The starting design was an antibody Fv directed at a putative Pinch protein from Entamoeba, possibly a single domain of it. Its heavy chain lay along a largely acidic stretch of the target, and its light chain reached a neighbouring group of lysines.

Target: MSEEVCYVCKKPFEDDEDPIEIMKGKYLVHEDCFVCAECGEPLEKYFMKDKKLMCKSCACPKCKVCGEAIEGKIIRVEEDRYHPDCFKCPECGTVIGTNDYKIRDGKVLCMACADKQ

Starting design: VH: DVQLQESGPSLVKPSQTLSLTCSVTGDSVRVGLLSWIRKFPGNRLEYMGYVLIKDVTFYNPSLKSRISITRDTSKNQYYLDLNSVTTEDTATYYCANGRIGYWGQGTLVTVSA VL: DIVLTQSPATLSVTPGNSVSLSCRASQSIKDNLHWYQQKSHESPRLLIKYASDRMSGIPSRFSGSGSGTDFTLSINSVETEDFGMYFCQQSKDELATFGGGTKLEIK

Predicted complex (target, then binder):
């Protein structure tokens, strides 16, 4: 029964409360419970991570190239995370983005450069 | 930007209630979740629990029958009460902003007859 | 409860050398692993959250890696200010748990 209880505290709403809708109205949250489940910061924009409400800083990994949080598509290479626009072949400088790549001798290569090796 | 300071007695007798205060100064509206953590002699850390602004709590199951975490919104203070203490409750007690994040300075509480 | 095992318990290092500290979880915690530093007479300070996300103001010589059950905190070119205790923490469960710590000391 998601509509009648807060997603966070599992307690019902008072008649004069305006609950916050999350996940396209699937769940409701008290205004005072709308905080990051890790750091406790009040939320404006929320993210879901492991079924918990999170702030950007706690939910989104940082790009290895620019250092900014990645909110959308993430390129994962071992321990590193990249924005698609920041993910470039070190040999030719081409933006790999979400396209295929290979790892050779610890180095990321676009398919064109990988095929020449 | 937010400061946390623990206060309370440094010595408590067995069977009594340990009562501590965490005072929040600075940008207190950013403290939506306040945690209590303790560090035993020998470097063992134990997460005790948290309270949200709406008095929603989580308690470590090993402490659930003895622990209470509350707040006073008018004073920007949070409280830890731990009932029926024993010498095994001797530890440094910290309050923290969030389940991960910024910790206060800590206060040593010794439980001794 | 999720148990975190840190090793080694004590790590002696000459300043300028690099070290790695280990934290192993009893079950997968994905990237829900955080590293704290606690110097003598100070409170713990969050260095890295979510395995590899270095906090603002933390020197770049600190880095974290790992996911699942095996995690590493690396310190390149240890400085004298780095000596102290290091703890890992998991937040996968609502009940957070901590490792037993690694003492980093001067050799």
């Amino acid at each position: 029964m998601s509509e009648e209880v807060c997603y966070v505290c599992k307690k019902p709403f008072e008649d004069d409360e305006d609950p916050i809708e999350i996940m396209k109205g699937k769940y409701l949250v008290h205004e005072d419970c709308f905080v990051c489940a890790e750091c406790g910061e009040p939320l404006e924009k929320y993210f879901m991570k492991d079924k918990k409400l999170m702030c950007k800083s706690c939910a989104c990994p940082k790009c290895k190239v620019c250092g900014e949080a990645i909110e959308g598509k993430i390129i994962r290479v071992e321990e590193d995370r990249y924005h698609p626009d920041c993910f470039k072949c070190p040999e030719c400088g081409t933006v790999i983005g979400t396209n295929d790549y290979k790892i050779r001798d610890g180095k990321v290569l676009c398919m064109a450069c990988a095929d020449k090796q | 930007d937010v400061q946390l300071q623990e206060s309370g007695p440094s010595l408590v007798k067995p069977s009594q209630t340990l009562s501590l205060t965490c005072s929040v100064t600075g940008d207190s509206v950013r403290v939506g979740l306040l945690s209590w953590i303790r560090k035993f002699p020998g470097n063992r850390l134990e997460y005790m629990g948290y309270v949200l602004i709406k008095d929603v709590t989580f308690y470590n199951p090993s402490l659930k029958s003895r622990i209470s975490i509350t707040r006073d919104t008018s004073k920007n203070q949070y409280y830890l009460d731990l009932n029926s203490v024993t010498t095994e409750d001797t530890a440094t007690y910290y309050c923290a902003n969030g389940r991960i994040g910024y910790w206060g300075q800590g206060t040593l509480v010794t439980v001794s007859a | 409860d999720i148990v975190l095992t840190q090793s080694p318990a004590t790590l002696s290092v000459t300043p300028g050398n690099s070290v790695s500290l280990s934290c192993r979880a009893s079950q997968s915690i994905k990237d829900n692993l955080h590293w704290y530093q606690q110097k003598s007479h100070e409170s713990p300070r969050l260095l890295i959250k979510y395995a590899s996300d270095r906090m603002s103001g933390i020197p770049s010589r600190f880095s974290g890696s790992g996911s699942g059950t095996d995690f590493t905190l690396s310190i390149n070119s240890v400085e004298t200010e780095d000596f102290g205790m290091y703890f890992c923490q998991q937040s996968k469960d609502e009940l957070a748990t901590f490792g037993g710590g690694t003492k980093l000391e001067i050799k």

Residues are numbered sequentially along each chain, not by an antibody scheme. All structures and binding effects were computed, not measured.

Target Glu38 sat between the chains, contacted by heavy-chain Arg99 and Ile100 and light-chain Tyr50 and Ser91. Each step was compared with the reference, the best design up to that point.

## Step 1: heavy-chain 29, light-chain 31

Heavy-chain Val29Ile/light-chain Asp31Gln replaced a valine that grazed target Pro42 and an aspartate salt-bridged to target Lys49. The variant ranked far lower and was dropped. It could not be placed reliably on the target, so the cause remained unclear, although glutamine cannot form that salt bridge.

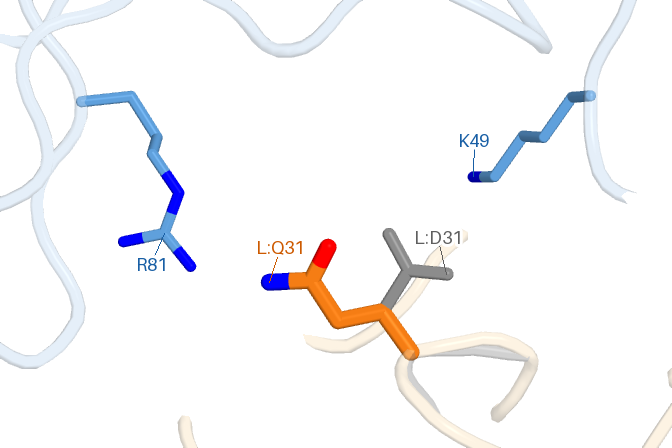
Light-chain Asp31Gln, laid onto the earlier design's pose, is shown with target Lys49 and Arg81 (old side chain gray, new orange, target blue). Dashes in these pictures mark polar contacts in a single prediction; some don't hold up in repeat predictions, and the text doesn't count them.

## Step 2: heavy-chain 54

Heavy-chain Lys54Arg altered a CDR-H2 lysine that paired with target Glu17 and rested against His30 and Asp32. Predicted binding was stronger, and the variant became the reference. Arginine bridged both target Glu17 and Asp32, hydrogen-bonded to His30 and Lys11, and packed against Cys33. Its broad guanidinium group probably spanned this acidic site better than lysine's single amine.

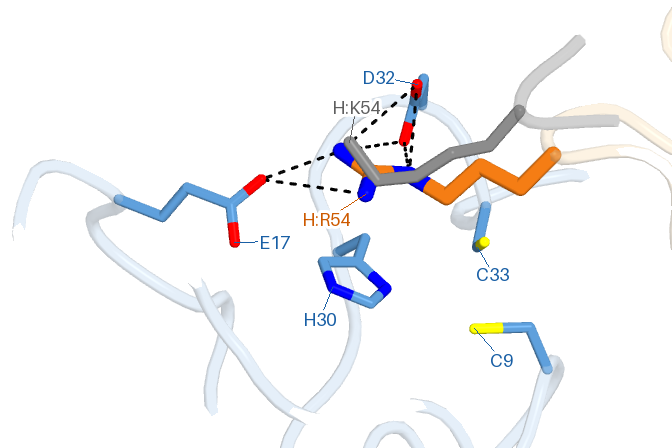
Heavy-chain Lys54Arg is shown with target Glu17, His30 and Asp32.

## Step 3: light-chain 32 and 53

In light-chain Asn32Asp/Asp53Asn, the original asparagine lay loosely against target Lys49 and Asp50, and the aspartate paired with target Lys62. The edits were expected to hurt and were not kept. Light-chain Asp32 gained a salt bridge to target Lys49 but sat near target Asp50, where repulsion may have outweighed the gain. Light-chain Asn53 retained only packing against target Lys62.

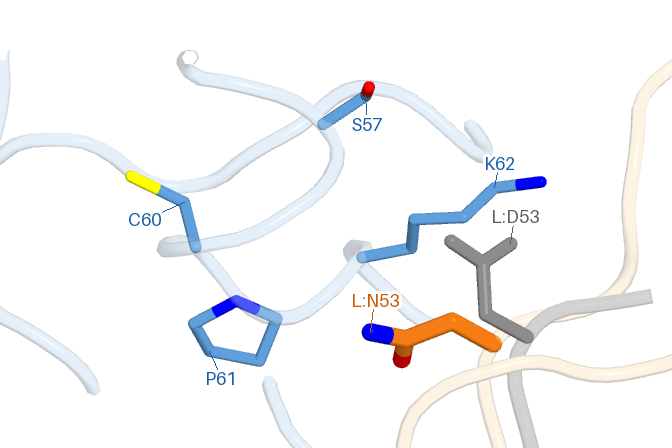
Light-chain Asp53Asn is shown with target Pro61 and Lys62.

## Step 4: light-chain 50 and 53

Light-chain Tyr50Asp/Asp53Ala removed a tyrosine that hydrogen-bonded to target Glu38 and packed against it and Cys58, along with the salt-bridge partner of target Lys62. Predicted binding was far weaker, and the reference stood. Light-chain Asp50 took over the bridge to target Lys62, with Ala53 packing alongside, so the lost tyrosine contacts were the likelier cause.

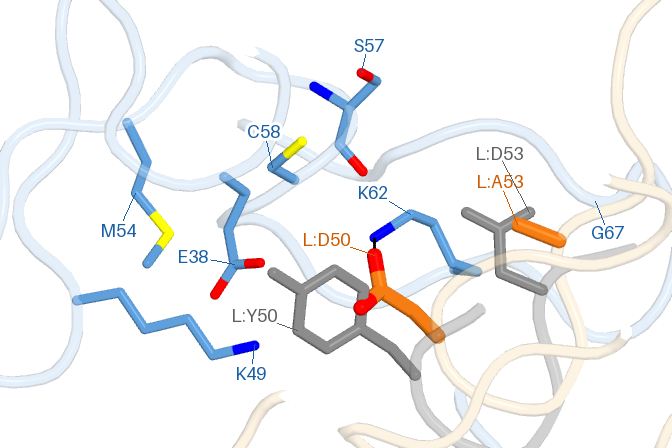
Light-chain Tyr50Asp/Asp53Ala is shown with target Glu38, Cys58 and Lys62.

## Step 5: heavy-chain 33, light-chain 51

Heavy-chain Leu33Ile/light-chain Ala51Val changed a leucine that only brushed target Ala37 and Gly40 and an alanine with no persistent target contact. The pair ranked higher and was carried forward. Isoleucine settled against both target residues, while valine stayed off the interface. The branched shape may have fitted this small-residue patch better, but neither edit was tested alone.

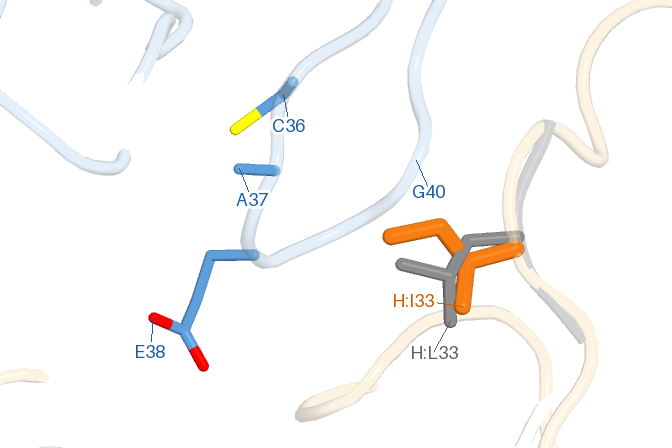
Heavy-chain Leu33Ile is shown with target Ala37 and Gly40.

## Step 6: heavy-chain 33, light-chain 91

Heavy-chain Ile33Val/light-chain Ser91Gln shortened that isoleucine and lengthened a serine hydrogen-bonded to target Glu38. A large reduction in affinity was expected, and both edits were discarded. Valine no longer packed against target Ala37. Glutamine kept the hydrogen bond and pressed against target Glu38, but light-chain Tyr50 lost its packing there, suggesting crowding.

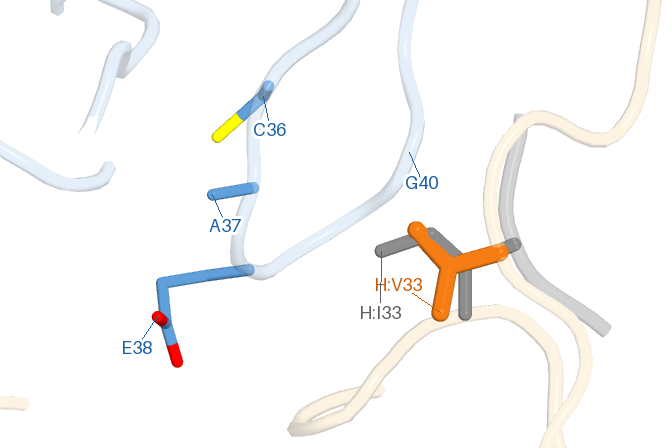
Heavy-chain Ile33Val is shown with target Ala37 and Gly40.

## Step 7: heavy-chain 33 and 54

Heavy-chain Ile33Leu/Arg54Lys restored the starting residues at the target's Ala37/Gly40 patch and Glu17/Asp32 site. The variant ranked lower and was set aside. Leucine again made only glancing contact, and lysine kept just the bridge to target Glu17, consistent with the earlier gains being undone.

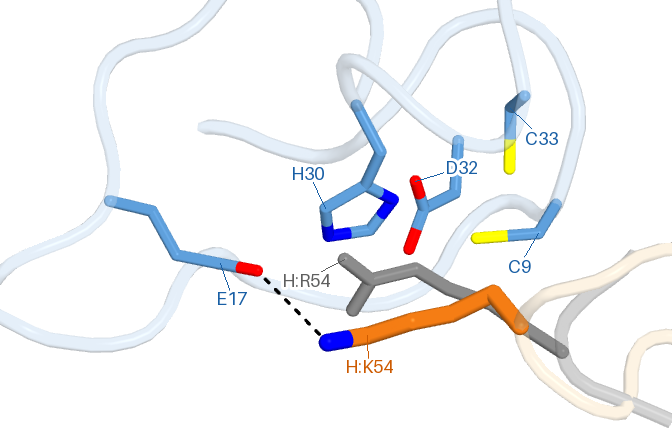
Heavy-chain Arg54Lys is shown with target Glu17, His30 and Asp32.

## Step 8: heavy-chain 30, light-chain 31

Heavy-chain Arg30Lys/light-chain Asp31Leu replaced the salt-bridge partners of target Glu41 and Lys49, respectively. Predicted binding weakened, leaving the reference in place. Lysine lay against target Pro42 instead, leucine found no lasting contact, and light-chain Lys30 lost its bridge to target Asp50. The lost charge pairs plausibly explained the decline.

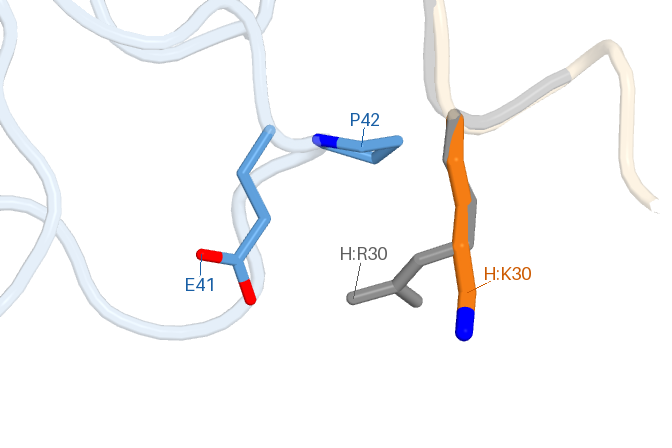
Heavy-chain Arg30Lys is shown with target Glu41 and Pro42.

## Step 9: light-chain 53

Light-chain Asp53Asn, now alone, neutralized the partner of target Lys62. Predicted binding was essentially unchanged, and the aspartate was retained. Asparagine only skimmed the target, while light-chain Lys49, Tyr50 and Ser65 gained packing. The salt bridge therefore appeared dispensable, pointing to light-chain Asn32Asp as the likelier liability in step 3.

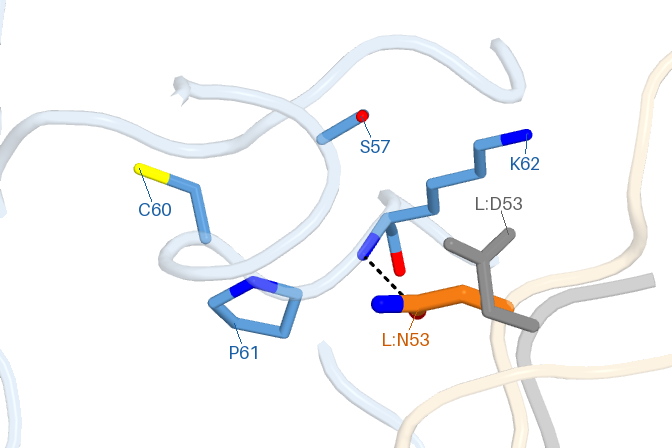
Light-chain Asp53Asn is shown with target Ser57, Cys60, Pro61 and Lys62.

## Step 10: heavy-chain 32 and 53

Heavy-chain Gly32Asn/Ile53Pro altered a glycine that shared a backbone hydrogen bond with target Gly40 and an isoleucine resting on target Asp32. The edits were expected to enhance affinity, and both entered the reference. Asparagine packed against target Val35 and Gly40 and hydrogen-bonded to the latter's backbone. Proline contacted target Asp32 and Cys33, although heavy-chain Arg54 gave up its Cys33 packing and its hydrogen bond to His30. Fuller packing or stiffer loops may have contributed.

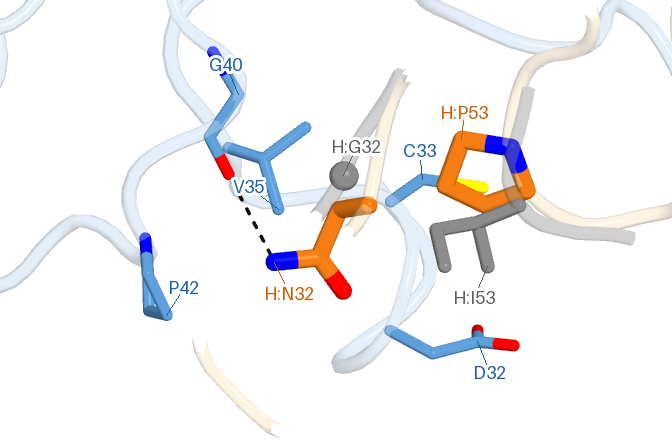
Heavy-chain Gly32Asn/Ile53Pro is shown with target Asp32, Cys33, Val35 and Gly40.

## Step 11: heavy-chain 54 and 56

Heavy-chain Arg54Lys/Val56Ile exchanged the arginine bridging target Glu17 and Asp32 and enlarged a valine lying on target Cys9. The result ranked lower and was not adopted. Isoleucine added contact with target Lys11, but lysine failed to engage target Asp32, and heavy-chain Arg30 lost its salt bridge. The pattern again suggested a preference for arginine at heavy-chain 54.

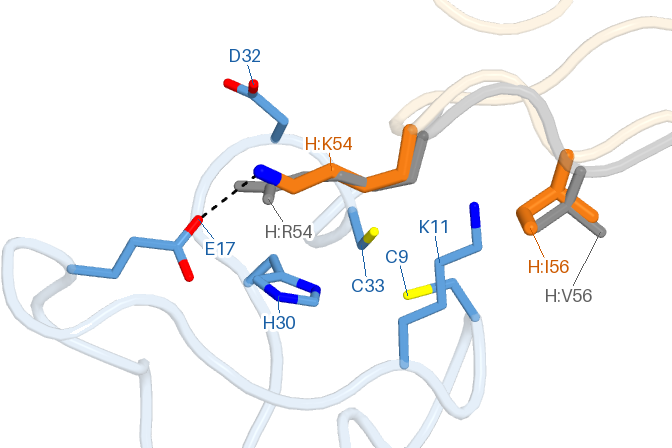
Heavy-chain Arg54Lys/Val56Ile is shown with target Cys9, Lys11, Glu17 and Asp32.

## Step 12: heavy-chain 33, light-chain 50

Heavy-chain Ile33Phe/light-chain Tyr50Asp replaced the isoleucine on target Ala37 and Gly40 and the tyrosine on target Glu38 and Cys58. This combination was expected to hurt substantially and was dropped. Phenylalanine preserved the isoleucine's contacts, but aspartate hardly reached the target. Heavy-chain Arg99 also lost packing on target Glu38, and light-chain Asp31 lost its salt bridge, suggesting that the tyrosine supported its neighbours.

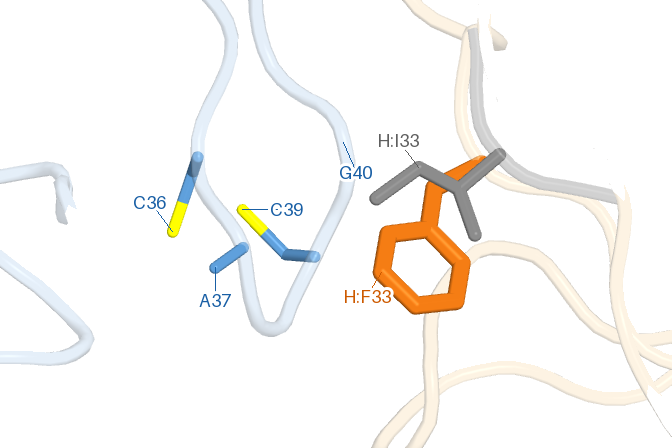
Heavy-chain Ile33Phe is shown with target Ala37 and Gly40.

## Step 13: heavy-chain 30, light-chain 50

Heavy-chain Arg30Tyr/light-chain Tyr50Asp removed the salt bridge to target Glu41 and the same tyrosine contacts. The variant ranked far below the reference, which was kept. The new tyrosine lay on target Pro42, and the aspartate paired with target Lys49. As in step 4, a new charge pair apparently could not replace the ring and hydroxyl at target Glu38.

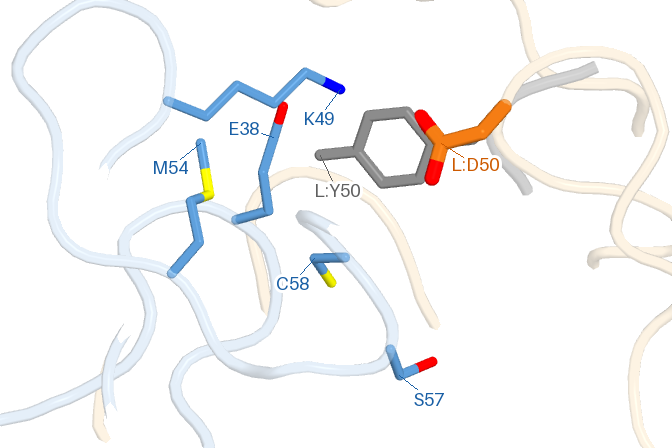
Light-chain Tyr50Asp is shown with target Glu38, Lys49 and Cys58.

## Step 14: heavy-chain 29 and 32

Heavy-chain Val29Ser/Asn32Pro changed the valine grazing target Pro42 and the asparagine on target Val35 and Gly40. The variant ranked about level, so the reference remained. Serine stayed peripheral, proline kept the packing without the hydrogen bond, and heavy-chain Ile33 reached target Val35. Covering this patch may have mattered more than bonding to it.

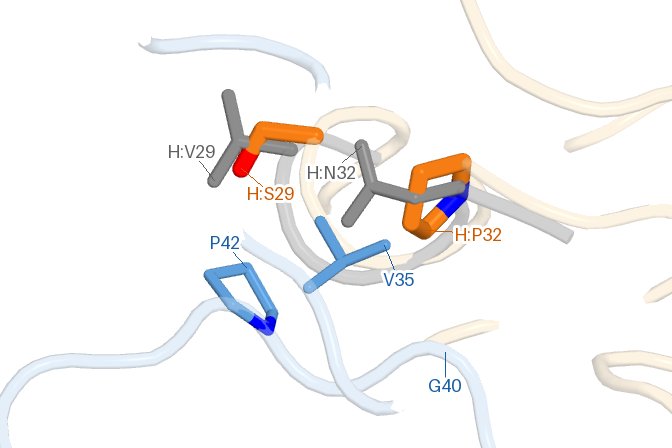
Heavy-chain Val29Ser/Asn32Pro is shown with target Val35, Gly40 and Pro42.

## Step 15: heavy-chain 98 and 99

Heavy-chain Gly98Arg/Arg99Gly shifted the CDR-H3 arginine, which was salt-bridged to target Glu38, into the place of a glycine barely in contact with target Glu38 and Cys39. Weaker binding was predicted, and the swap was rejected. Heavy-chain Arg98 packed on target Glu38 and hydrogen-bonded to the Ala37 backbone, while Gly99 kept its backbone bond. The arginine remained near target Lys52 but formed no salt bridge, probably keeping the repulsion without the benefit.

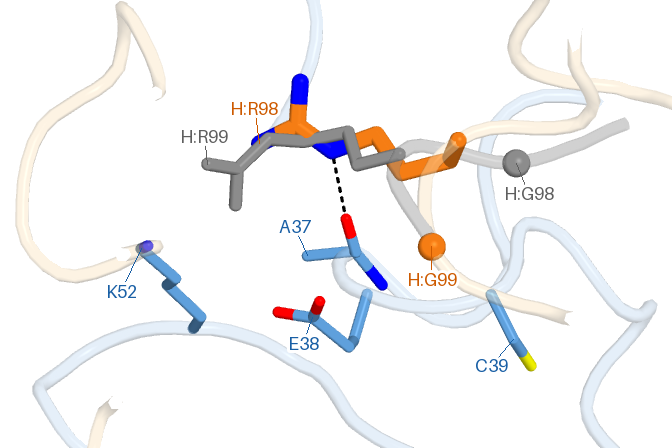
Heavy-chain Gly98Arg/Arg99Gly is shown with target Ala37, Glu38 and Lys52.

## Step 16: heavy-chain 30 and 99

Heavy-chain Arg30Ser/Arg99Asn replaced the arginines paired with target Glu41 and Glu38. Predicted binding was much weaker, and neither edit was kept. Serine made no stable contact, while asparagine retained the backbone bond and packing at target Glu38. Losing both salt bridges was the likely cause, though their shares could not be separated.

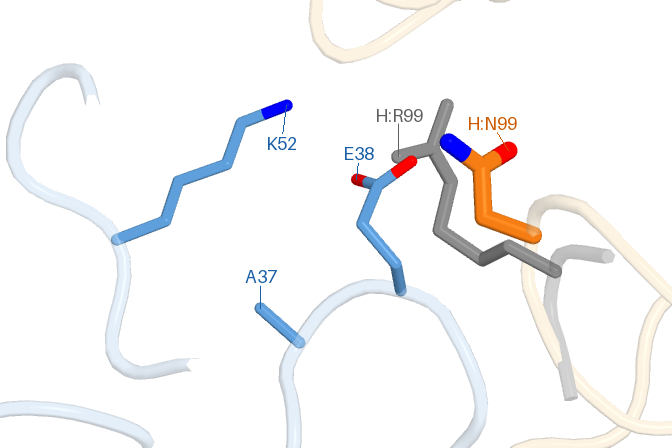
Heavy-chain Arg99Asn is shown with target Glu38 and Lys52.

## The final design and the target's preferences

The best design came from step 10 and carried heavy-chain Gly32Asn/Leu33Ile/Ile53Pro/Lys54Arg and light-chain Ala51Val. It ranked far higher than the start, with moderate confidence in the predicted interface.

Final design: VH: DVQLQESGPSLVKPSQTLSLTCSVTGDSVRVNILSWIRKFPGNRLEYMGYVLPRDVTFYNPSLKSRISITRDTSKNQYYLDLNSVTTEDTATYYCANGRIGYWGQGTLVTVSA VL: DIVLTQSPATLSVTPGNSVSLSCRASQSIKDNLHWYQQKSHESPRLLIKYVSDRMSGIPSRFSGSGSGTDFTLSINSVETEDFGMYFCQQSKDELATFGGGTKLEIK

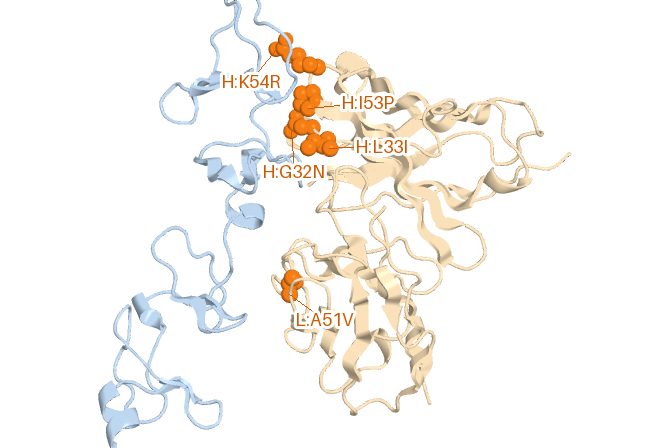
The final complex is shown with the target pale blue, the binder pale orange and side chains differing from the start as orange spheres.

The predictions favored enclosing target Glu38 with heavy-chain Arg99, the backbone of heavy-chain Ile100, and light-chain Tyr50 and Ser91. They also favored arginine at heavy-chain 54, facing target Glu17 and Asp32, which was the only gain traced to a single edit. Paired edits supported heavy-chain Arg30 opposite target Glu41 and light-chain Asp31 opposite target Lys49. Compact packing residues suited the surface between the acidic sites: isoleucine at heavy-chain 33, asparagine or proline at 32, and proline at 53.

The charge at light-chain 53 appeared optional. The predictions argued against aspartate in place of light-chain Tyr50 and against moving or removing the heavy-chain arginines. More tentatively, they disfavored extra bulk at light-chain 91 and an acidic residue at light-chain 32, beside target Asp50.